User: How can a nanobody grip a surface where exposed aromatic rings lie among acidic and basic side chains? The target is a Nif11 domain/cupin domain protein.

Target sequence: MTANFFTDFPTDAQNGASETFETVVAQPNVRIERIISTGQSSPPNFWYCQAQSEWVMVVQGCAGLQFDEQDDVLILRTGDFVNIPAQRKHRVAWTDSSGPTIWLAVHYGNIEKKGVF

Starting nanobody: QVQLQESGGGLVQAGGSLRLSCTTSGFTSDYVVLSWFRQAPGEEREFVGAILWLGGSTYYADSVKGRFTISRDNAKNTFYLQMNSLKTEDTAVYYCAALENSRFPKVDPSAYNYWGQGTQVTVSS

The predicted pose of the binder on its target:
């Protein structure tokens, strides 16, 4: 059985107001997803700060990531990837609005928490 | 059927604290933004803050930063609004809301798919 990240898009994935999410693998300490963006980005002053690490690749398209403590936006083009360590603050500065950006996202690591997250 | 139910509202003196709870059920996706909004009499609903179900990232309106904290308990499918240093202008009906299929918080109440019934918070001077 094989699948292809460039095919089988949900209806409206290439022109929707919201991103599209598809879970590829879901296990207690790893989650792998395809995300399709069409210009969506983080709102002002919003920063992800996540308990798990995230390895992410742009499979098609173009996007900008910004890390706290860095002035430059990191540009990811097709085939570029980055590993975001747990607790590293980051945001999606922009995604290409002229066509879809396809992300492969891998969240991984143990989630050992008492009560509040 | 997605359902949201608030609890924990009440009367409190200025400078006091209160914790609201919102019990959730029925989501079919982990891409859920859970938010608190409030509405004072004669006003429109105002964004207070949000938590992303995946990863637990939070986002707050400027008017409440440093005073309010949003948290969640995955085992109970509940998220909370801890309100400290309350002011009379915090008096409002507080609503929990949910937005499915998003990894970004939204401040516009029209973006949210599901709403609780509201709980009254009254801050007396």
């Amino acid at each position: 059985m094989t699948a292809n990240f460039f095919t089988d898009f949900p209806t409206d994935a290439q022109n929707g107001a919201s991103e599209t999410f598809e879970t590829v693998v879901a296990q207690p300490n790893v989650r792998i997803e395809r995300i399709i963006s069409t210009g969506q980005s983080s709102p002002p002053n919003f920063w992800y700060c996540q308990a798990q690490s995230e390895w992410v690749m742009v499979v098609q398209g173009c996007a900008g990531l910004q890390f706290d403590e860095q002035d430059d936006v990191l540009i990811l083009r097709t085939g570029d990837f980055v590993n975001i360590p747990a607790q590293r603050k980051h945001r999606v500065a922009w995604t290409d609005s002229s066509g879809p950006t396809i992300w492969l996202a891998v969240h991984y690591g143990n989630i050992e928490k008492k009560g509040v997250f | 059927q997605v359902q949201l139910q608030e609890s924990g509202g009440g009367l409190v003196q200025a400078g006091g604290s209160l914790r609201l709870s919102c019990t959730t059920s029925g989501f079919t996706s982990d891409y859920v933004v859970l938010s608190w909004f409030r509405q004072a009499p004669g006003e429109e609903r105002e964004f207070v803050g949000a938590i992303l179900w995946l990863g637990g990232s939070t986002y707050y309106a400027d008017s409440v930063k440093g005073r309010f904290t949003i948290s969640r308990d995955n085992a109970k499918n509940t998220f909370y609004l801890q309100m400290n240093s309350l002011k009379t202008e915090d008096t409002a009906v507080y609503y929990c809301a949910a937005l499915e299929n998003s990894r970004f918080p939204k401040v516009d109440p029209s973006a949210y798919n599901y709403w609780g019934q509201g709980t009254q918070v009254t801050v007396s001077s």

Expert: It has to cover nonpolar surface while satisfying the polar groups nearby. The target's strands present F21, R31, E33 and I35, and its loops present S18, E19 and the stretch from S41 to A51, including F46 and Y48. No experiments stand behind these structures or binding outcomes; all are predictions. Numbering runs sequentially along each chain, following no antibody scheme.

User: In the binder, Y31 of CDR1 rests on target F21 and hydrogen-bonds to E33, while F104 of CDR3 nestles among target E19, Q40 to P43, Y48 and V92. Does Y31R+F104D compromise binding?

Expert: No, it's a predicted improvement, and both substitutions carry forward. Binder R31 keeps the F21 contact and forms a salt bridge with E33. D104 touches target P43 and hydrogen-bonds to Y48, though it lies near the similarly charged E19. The new charge pair may explain the gain, but this mutant cannot separate the two substitutions.

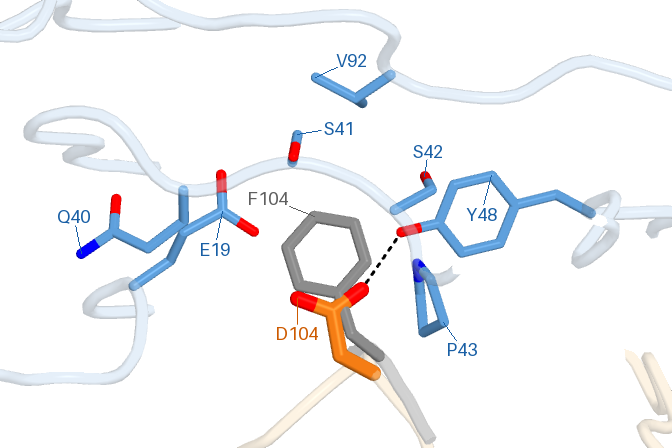
F104D, with the old side chain gray, the new one orange, and target residues including E19, P43 and Y48 blue. Here and below, any dashes link polar atoms that lie close in one sampled model; only those that persist from model to model count as bonds in the text.

User: Binder D104 bonds to target Y48 but sits near acidic E19. Is D104N likely to make the binder stickier?

Expert: No, predicted binding is about unchanged, so D104 stays. Asparagine hydrogen-bonds to target S42, and the pose shifts, gaining some bonds while losing others, including binder D30's salt bridge to target R31. Those trades may offset any relief from repulsion.

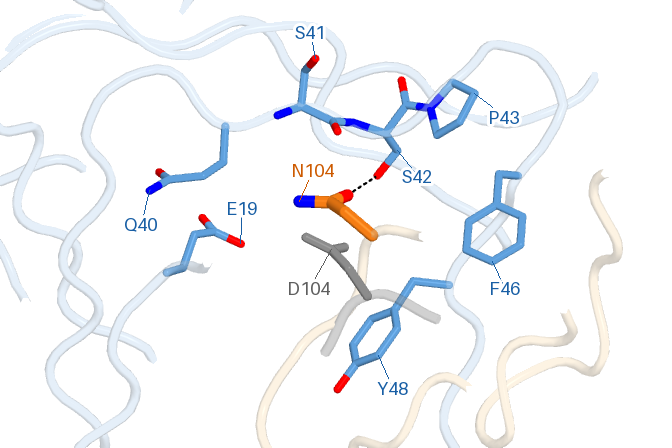
D104N beside target E19, S41, S42 and Y48.

User: Binder S102, in CDR3, only grazes target F21. Would S102H likely compromise the binder's hold?

Expert: Unlikely; the hold is predicted to tighten, and H102 is kept. Histidine hydrogen-bonds to target S18, plausibly because it reaches farther than serine. Elsewhere, binder R72 gains contact with target F117, and binder R103 loses its backbone bond to Y48.

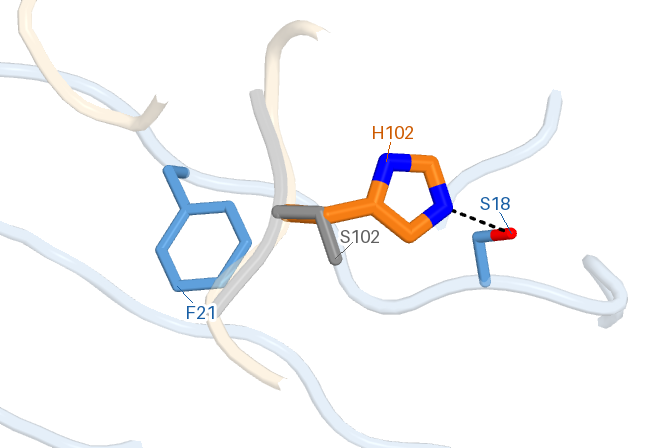
S102H beside target S18 and F21.

User: Binder K106, also in CDR3, has no lasting target contact. Is K106P tolerated without loss of affinity?

Expert: No, predicted affinity falls sharply, and K106 stays. No reliable binding arrangement emerges, so contacts cannot explain the loss. Proline restricts the backbone and removes its amide hydrogen, which could distort CDR3.

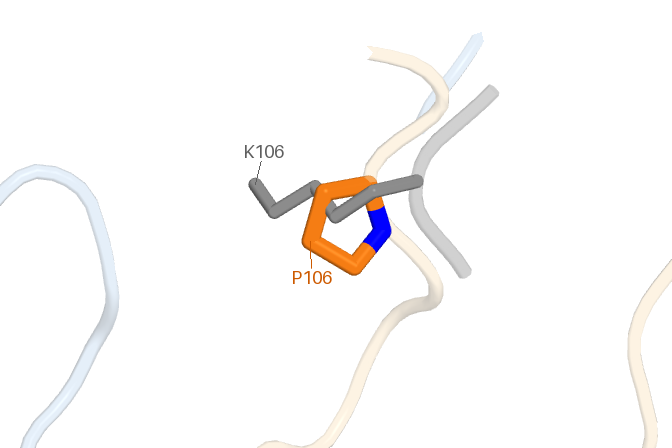
K106P, with no target residue near enough to draw.

User: Binder R31 touches target F21 and pairs with E33, while binder D104 meets P43 and Y48. Does reverting both, R31Y+D104F, compromise binding relative to the best design so far?

Expert: Yes, it compromises predicted binding and is dropped. Tyrosine hydrogen-bonds to E33, and phenylalanine regains its broad contact around target S42 and V92. The extra packing apparently fails to repay the lost salt bridge and D104's hydrogen bond.

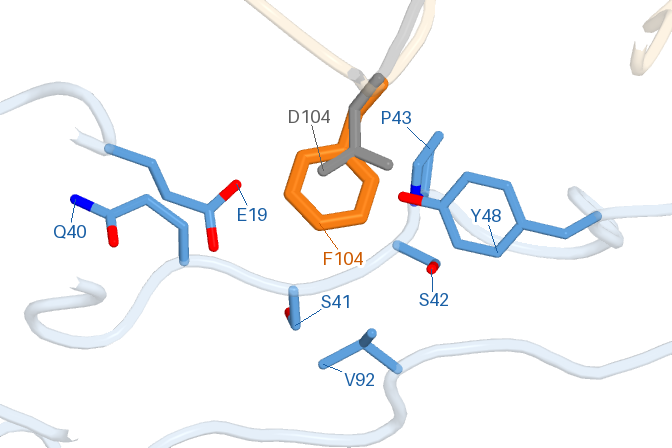
D104F among target E19, S42, P43, Y48 and V92.

User: Binder S57, in CDR2, lies against target F46 and Y48 and bonds to the C49 backbone. Binder R31 pairs with E33. Is R31K+S57T likely to make the binder stickier?

Expert: No, it's predicted to be far less sticky, and neither substitution is kept. The mutant cannot be placed on the target with confidence. Lysine keeps the charge but lacks arginine's flat, multiply bonding tip, while threonine adds a methyl where space may be scarce. Either could be responsible.

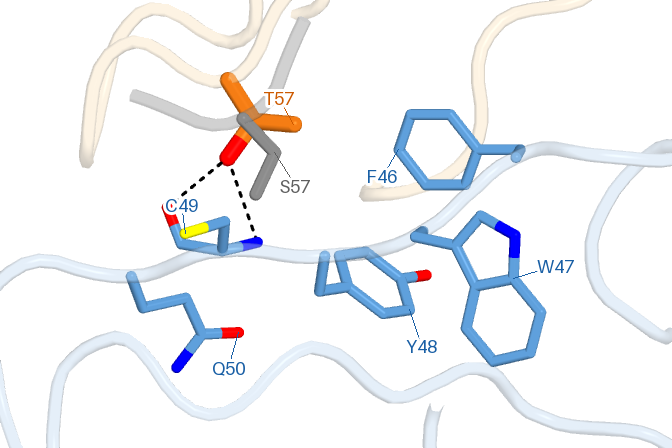
S57T beside target F46, Y48 and C49.

User: In the binder's CDR2, G55 bonds backbone to backbone with target A51, and G56 brushes target C49 and F117. Would G55Y+G56W likely compromise the hold?

Expert: Yes, the modelled hold weakens greatly, so both glycines stay. Tyrosine meets target Y48, Q50 and H107, and tryptophan meets A51, but the backbone bond disappears and binder S57 comes off F46 and Y48. The loop probably needs glycine's small size or flexibility at one or both positions.

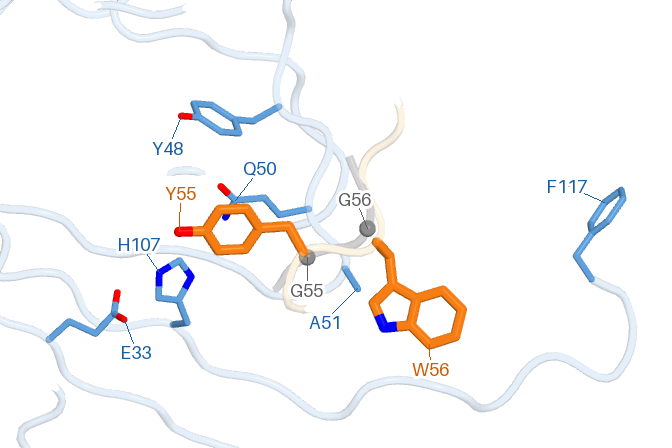
G55Y+G56W near target Y48, Q50, A51 and H107.

User: Binder W53, in the same loop, makes no consistent target contact. Is W53R tolerated without loss of affinity?

Expert: Yes, and predicted affinity even improves, so R53 joins the best design so far. Arginine finds no regular partner either, and binder R72 loses its contact with target F117. The contacts don't explain this gain, though longer-range attraction to the target's acidic residues is one possibility.

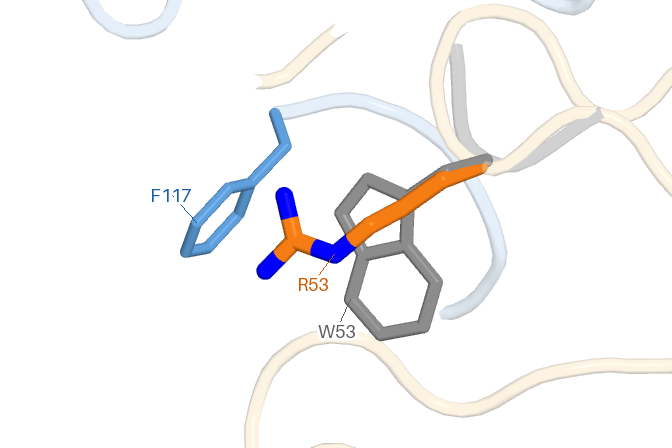
W53R with target F117.

User: Binder D104 still touches target P43 and bonds to Y48. Does D104Q compromise binding?

Expert: No, it's predicted to roughly match the best design so far, which keeps D104. Glutamine retains a bond to Y48 and adds one to target S42, while binder H102 trades its S18 hydrogen bond for simple contact. Together with the asparagine result, this suggests that position 104 needs no negative charge.

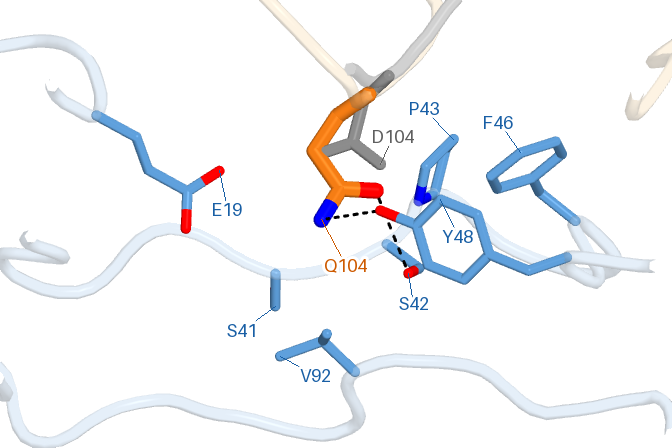
D104Q beside target S41, S42 and Y48.

User: With R53 now in the binder, its R31 still pairs with target E33 and its D104 bonds to Y48. Is R31Y+D104F likely to make this version stickier?

Expert: No, it's expected to be far less sticky and is set aside. Tyrosine bonds to target E33 and H107, and phenylalanine lies along Q40 to P43. However, binder L54 leaves target R31, and binder G55 loses its bond to A51. Accommodating the rings may unseat CDR2, on top of costing the salt bridge.

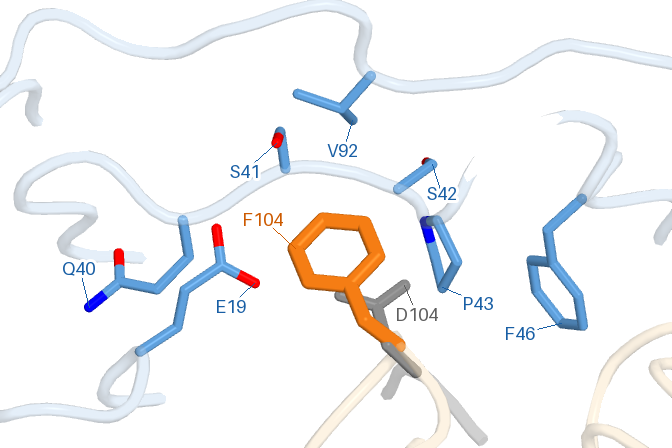
D104F among target Q40, S42, P43, F46 and V92.

User: Binder Y59, in CDR2, touches target N45 and F46 and bonds to the P44 backbone. Binder R103, in CDR3, pairs with target E19 and lies across F21, I35 and Y48. Would Y59I+R103K likely compromise the hold?

Expert: Yes, severely in the prediction, so neither is kept. The binder docks differently, with isoleucine at target A26 and F117, and lysine pairing with E33 close to the target's positive R31. Arginine's combination of charge and broad packing may anchor the original pose, but isoleucine could share the blame.

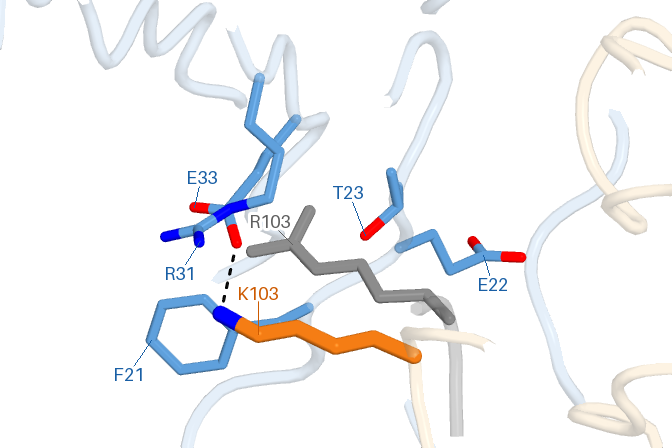
R103K near target F21, T23, R31 and E33, with the old binder laid onto the new pose.

User: Binder D104 makes a compact contact with target P43 and Y48. Is D104W tolerated without loss of affinity?

Expert: No, predicted affinity drops, and D104 remains. Tryptophan spreads over target E19, Q40 to P43, F46 and V92, but lacks aspartate's bond to Y48. Since aspartate, asparagine and glutamine all hydrogen-bond here and fare alike, this spot seems to reward polar partners over bulk.

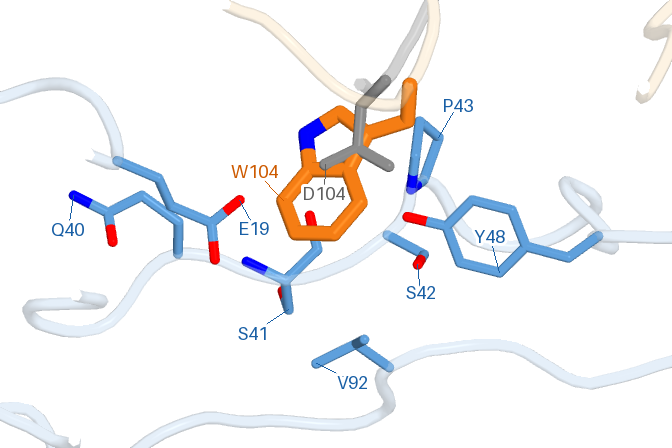
D104W among target E19, S42, P43, Y48 and V92.

User: Binder N101, in CDR3, only skims target E19 and F21. Does N101F compromise binding?

Expert: No, computed binding is about the same, and N101 stays. Phenylalanine skims the same residues, so this side chain probably lies too far toward the edge to matter much.

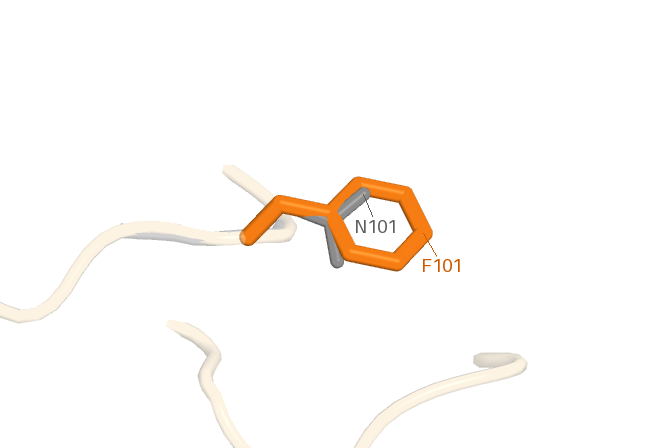
N101F, with no target residue close enough to show.

User: Binder H102 hydrogen-bonds to target S18. Is H102G likely to make the binder stickier?

Expert: No, it's predicted to be much less sticky, so histidine stays. Glycine loses that bond and scarcely reaches target F21. Binder D30 and L54 also stop packing against target R31, and binder G55 loses its A51 bond. Histidine outperforms both serine and glycine, suggesting that its reach to S18 helps steady the wider interface.

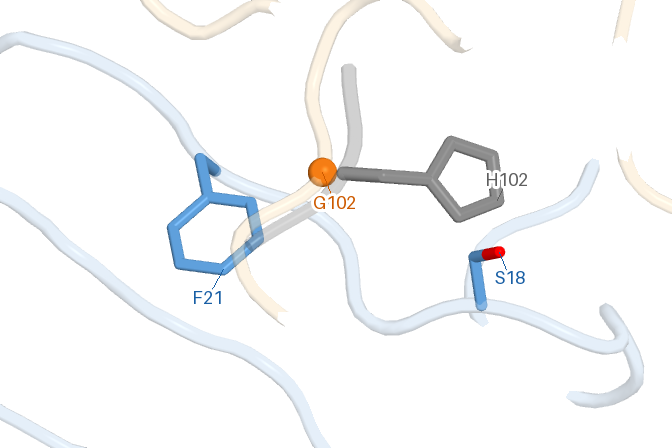
H102G beside target S18 and F21.

User: In the binder's CDR3, D104 meets target P43 and Y48, and P105 rests on target F46. Would D104F+P105A likely compromise the hold?

Expert: Yes, the expected hold is far weaker, and the mutant is dropped. No dependable pose emerges. Alanine may loosen a loop that proline stiffens, while phenylalanine cannot make aspartate's hydrogen bond, but their separate effects are unknown.

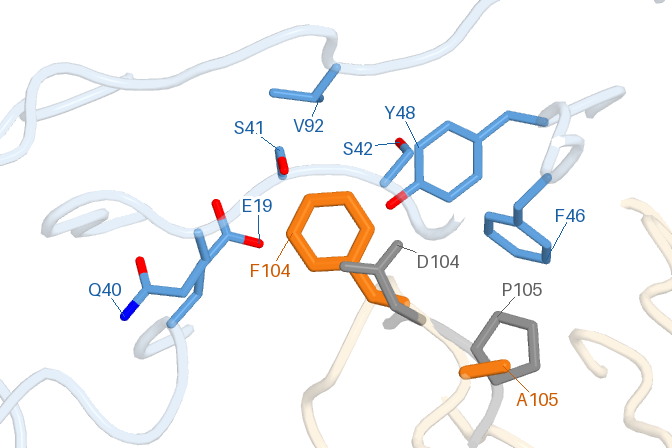
D104F+P105A near target E19, S42, F46 and Y48.

User: Binder L52 and S57, in CDR2, both lean on target F46 and Y48, and the serine bonds to C49. Is L52F+S57F tolerated without loss of affinity?

Expert: No, much of the predicted affinity is lost, so both original residues stay. The binder's placement becomes uncertain. Two added rings may overcrowd a surface that leucine and serine already fit, though neither substitution is tested alone.

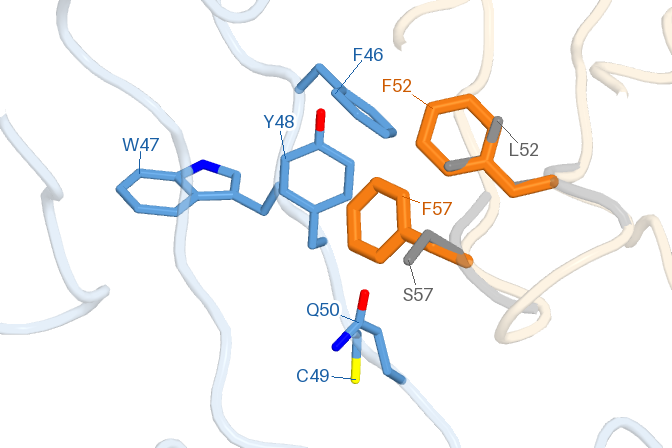
L52F+S57F near target F46, Y48 and C49, with the mutant laid onto the earlier design's pose.

User: Binder R31 lies on target F21 and forms a salt bridge with E33. Does R31Y alone compromise binding?

Expert: Yes, it greatly compromises predicted binding, so arginine stays. Tyrosine still touches F21 and hydrogen-bonds to target T23 and E33. Meanwhile, binder R103 switches its salt bridge from E19 to E33 and leaves I35. This isolates position 31, and suggests that an arginine there both satisfies E33 and leaves R103 free to pair with E19.

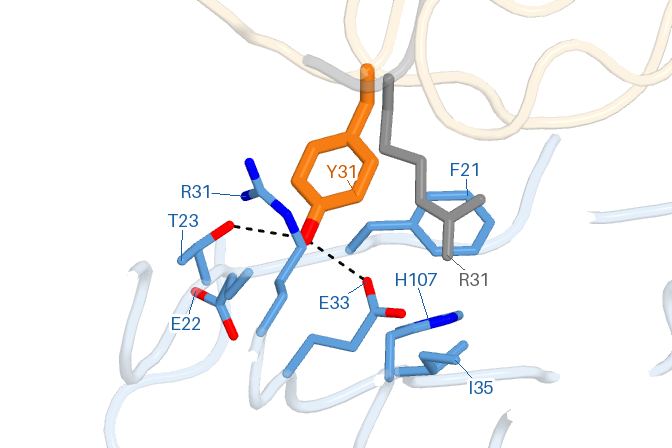
Binder R31Y beside target F21, T23, E33 and I35.

User: Binder Y59 touches target N45 and F46 and bonds to the P44 backbone. Is Y59M likely to make the binder stickier?

Expert: No, predicted binding is about unchanged, and Y59 stays. Methionine keeps only the F46 contact, suggesting that nonpolar contact there may suffice without the hydrogen bond.

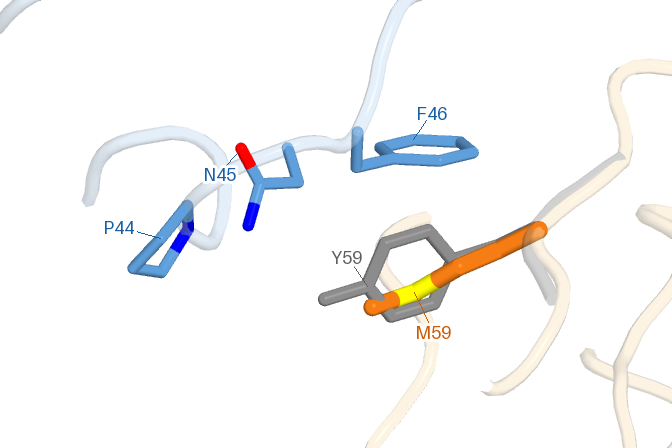
Y59M beside target P44, N45 and F46.

User: Which design comes out best overall?

Expert: The one carrying Y31R+W53R+S102H+F104D. It is predicted to bind far better than the starting nanobody, and its interface is modelled with confidence.

Its sequence: QVQLQESGGGLVQAGGSLRLSCTTSGFTSDRVVLSWFRQAPGEEREFVGAILRLGGSTYYADSVKGRFTISRDNAKNTFYLQMNSLKTEDTAVYYCAALENHRDPKVDPSAYNYWGQGTQVTVSS

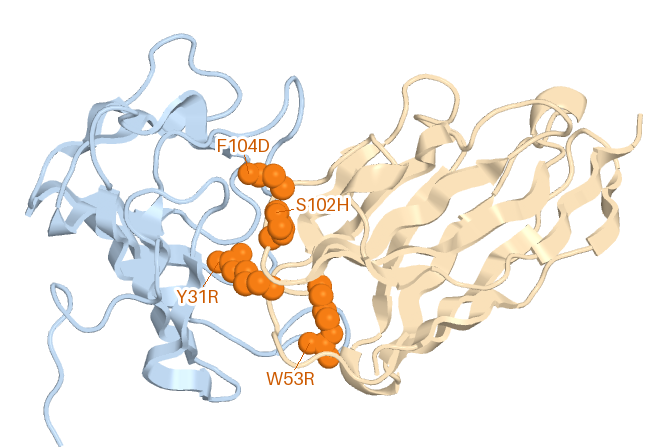
The whole complex, with the target pale blue, the binder pale orange, and the side chains changed by Y31R+W53R+S102H+F104D as orange spheres.

User: What does this target want from a binder?

Expert: The predictions favor arginines at binder positions 31 and 103, pairing with target E33 and E19 respectively while both cover F21. The evidence is firmest for 31, since 103 is never changed alone. They also favor histidine at 102, reaching target S18, and a polar side chain at 104, where aspartate, asparagine and glutamine serve about equally. Arginine beats tryptophan at 53 for reasons that remain unclear.

Around target F46 and Y48, the favored design uses compact binder residues, L52, S57 and P105, with tyrosine or methionine at 59. Its CDR2 bonds to the target backbone at C49 and A51, and its D30 pairs with target R31.

The predictions argue against tyrosine at binder position 31, glycine at 102, tryptophan at 104, proline at 106, and paired aromatic substitutions at 52 and 57 or at 55 and 56. On this surface, they favor matched charges and well-placed hydrogen bonds over added bulk.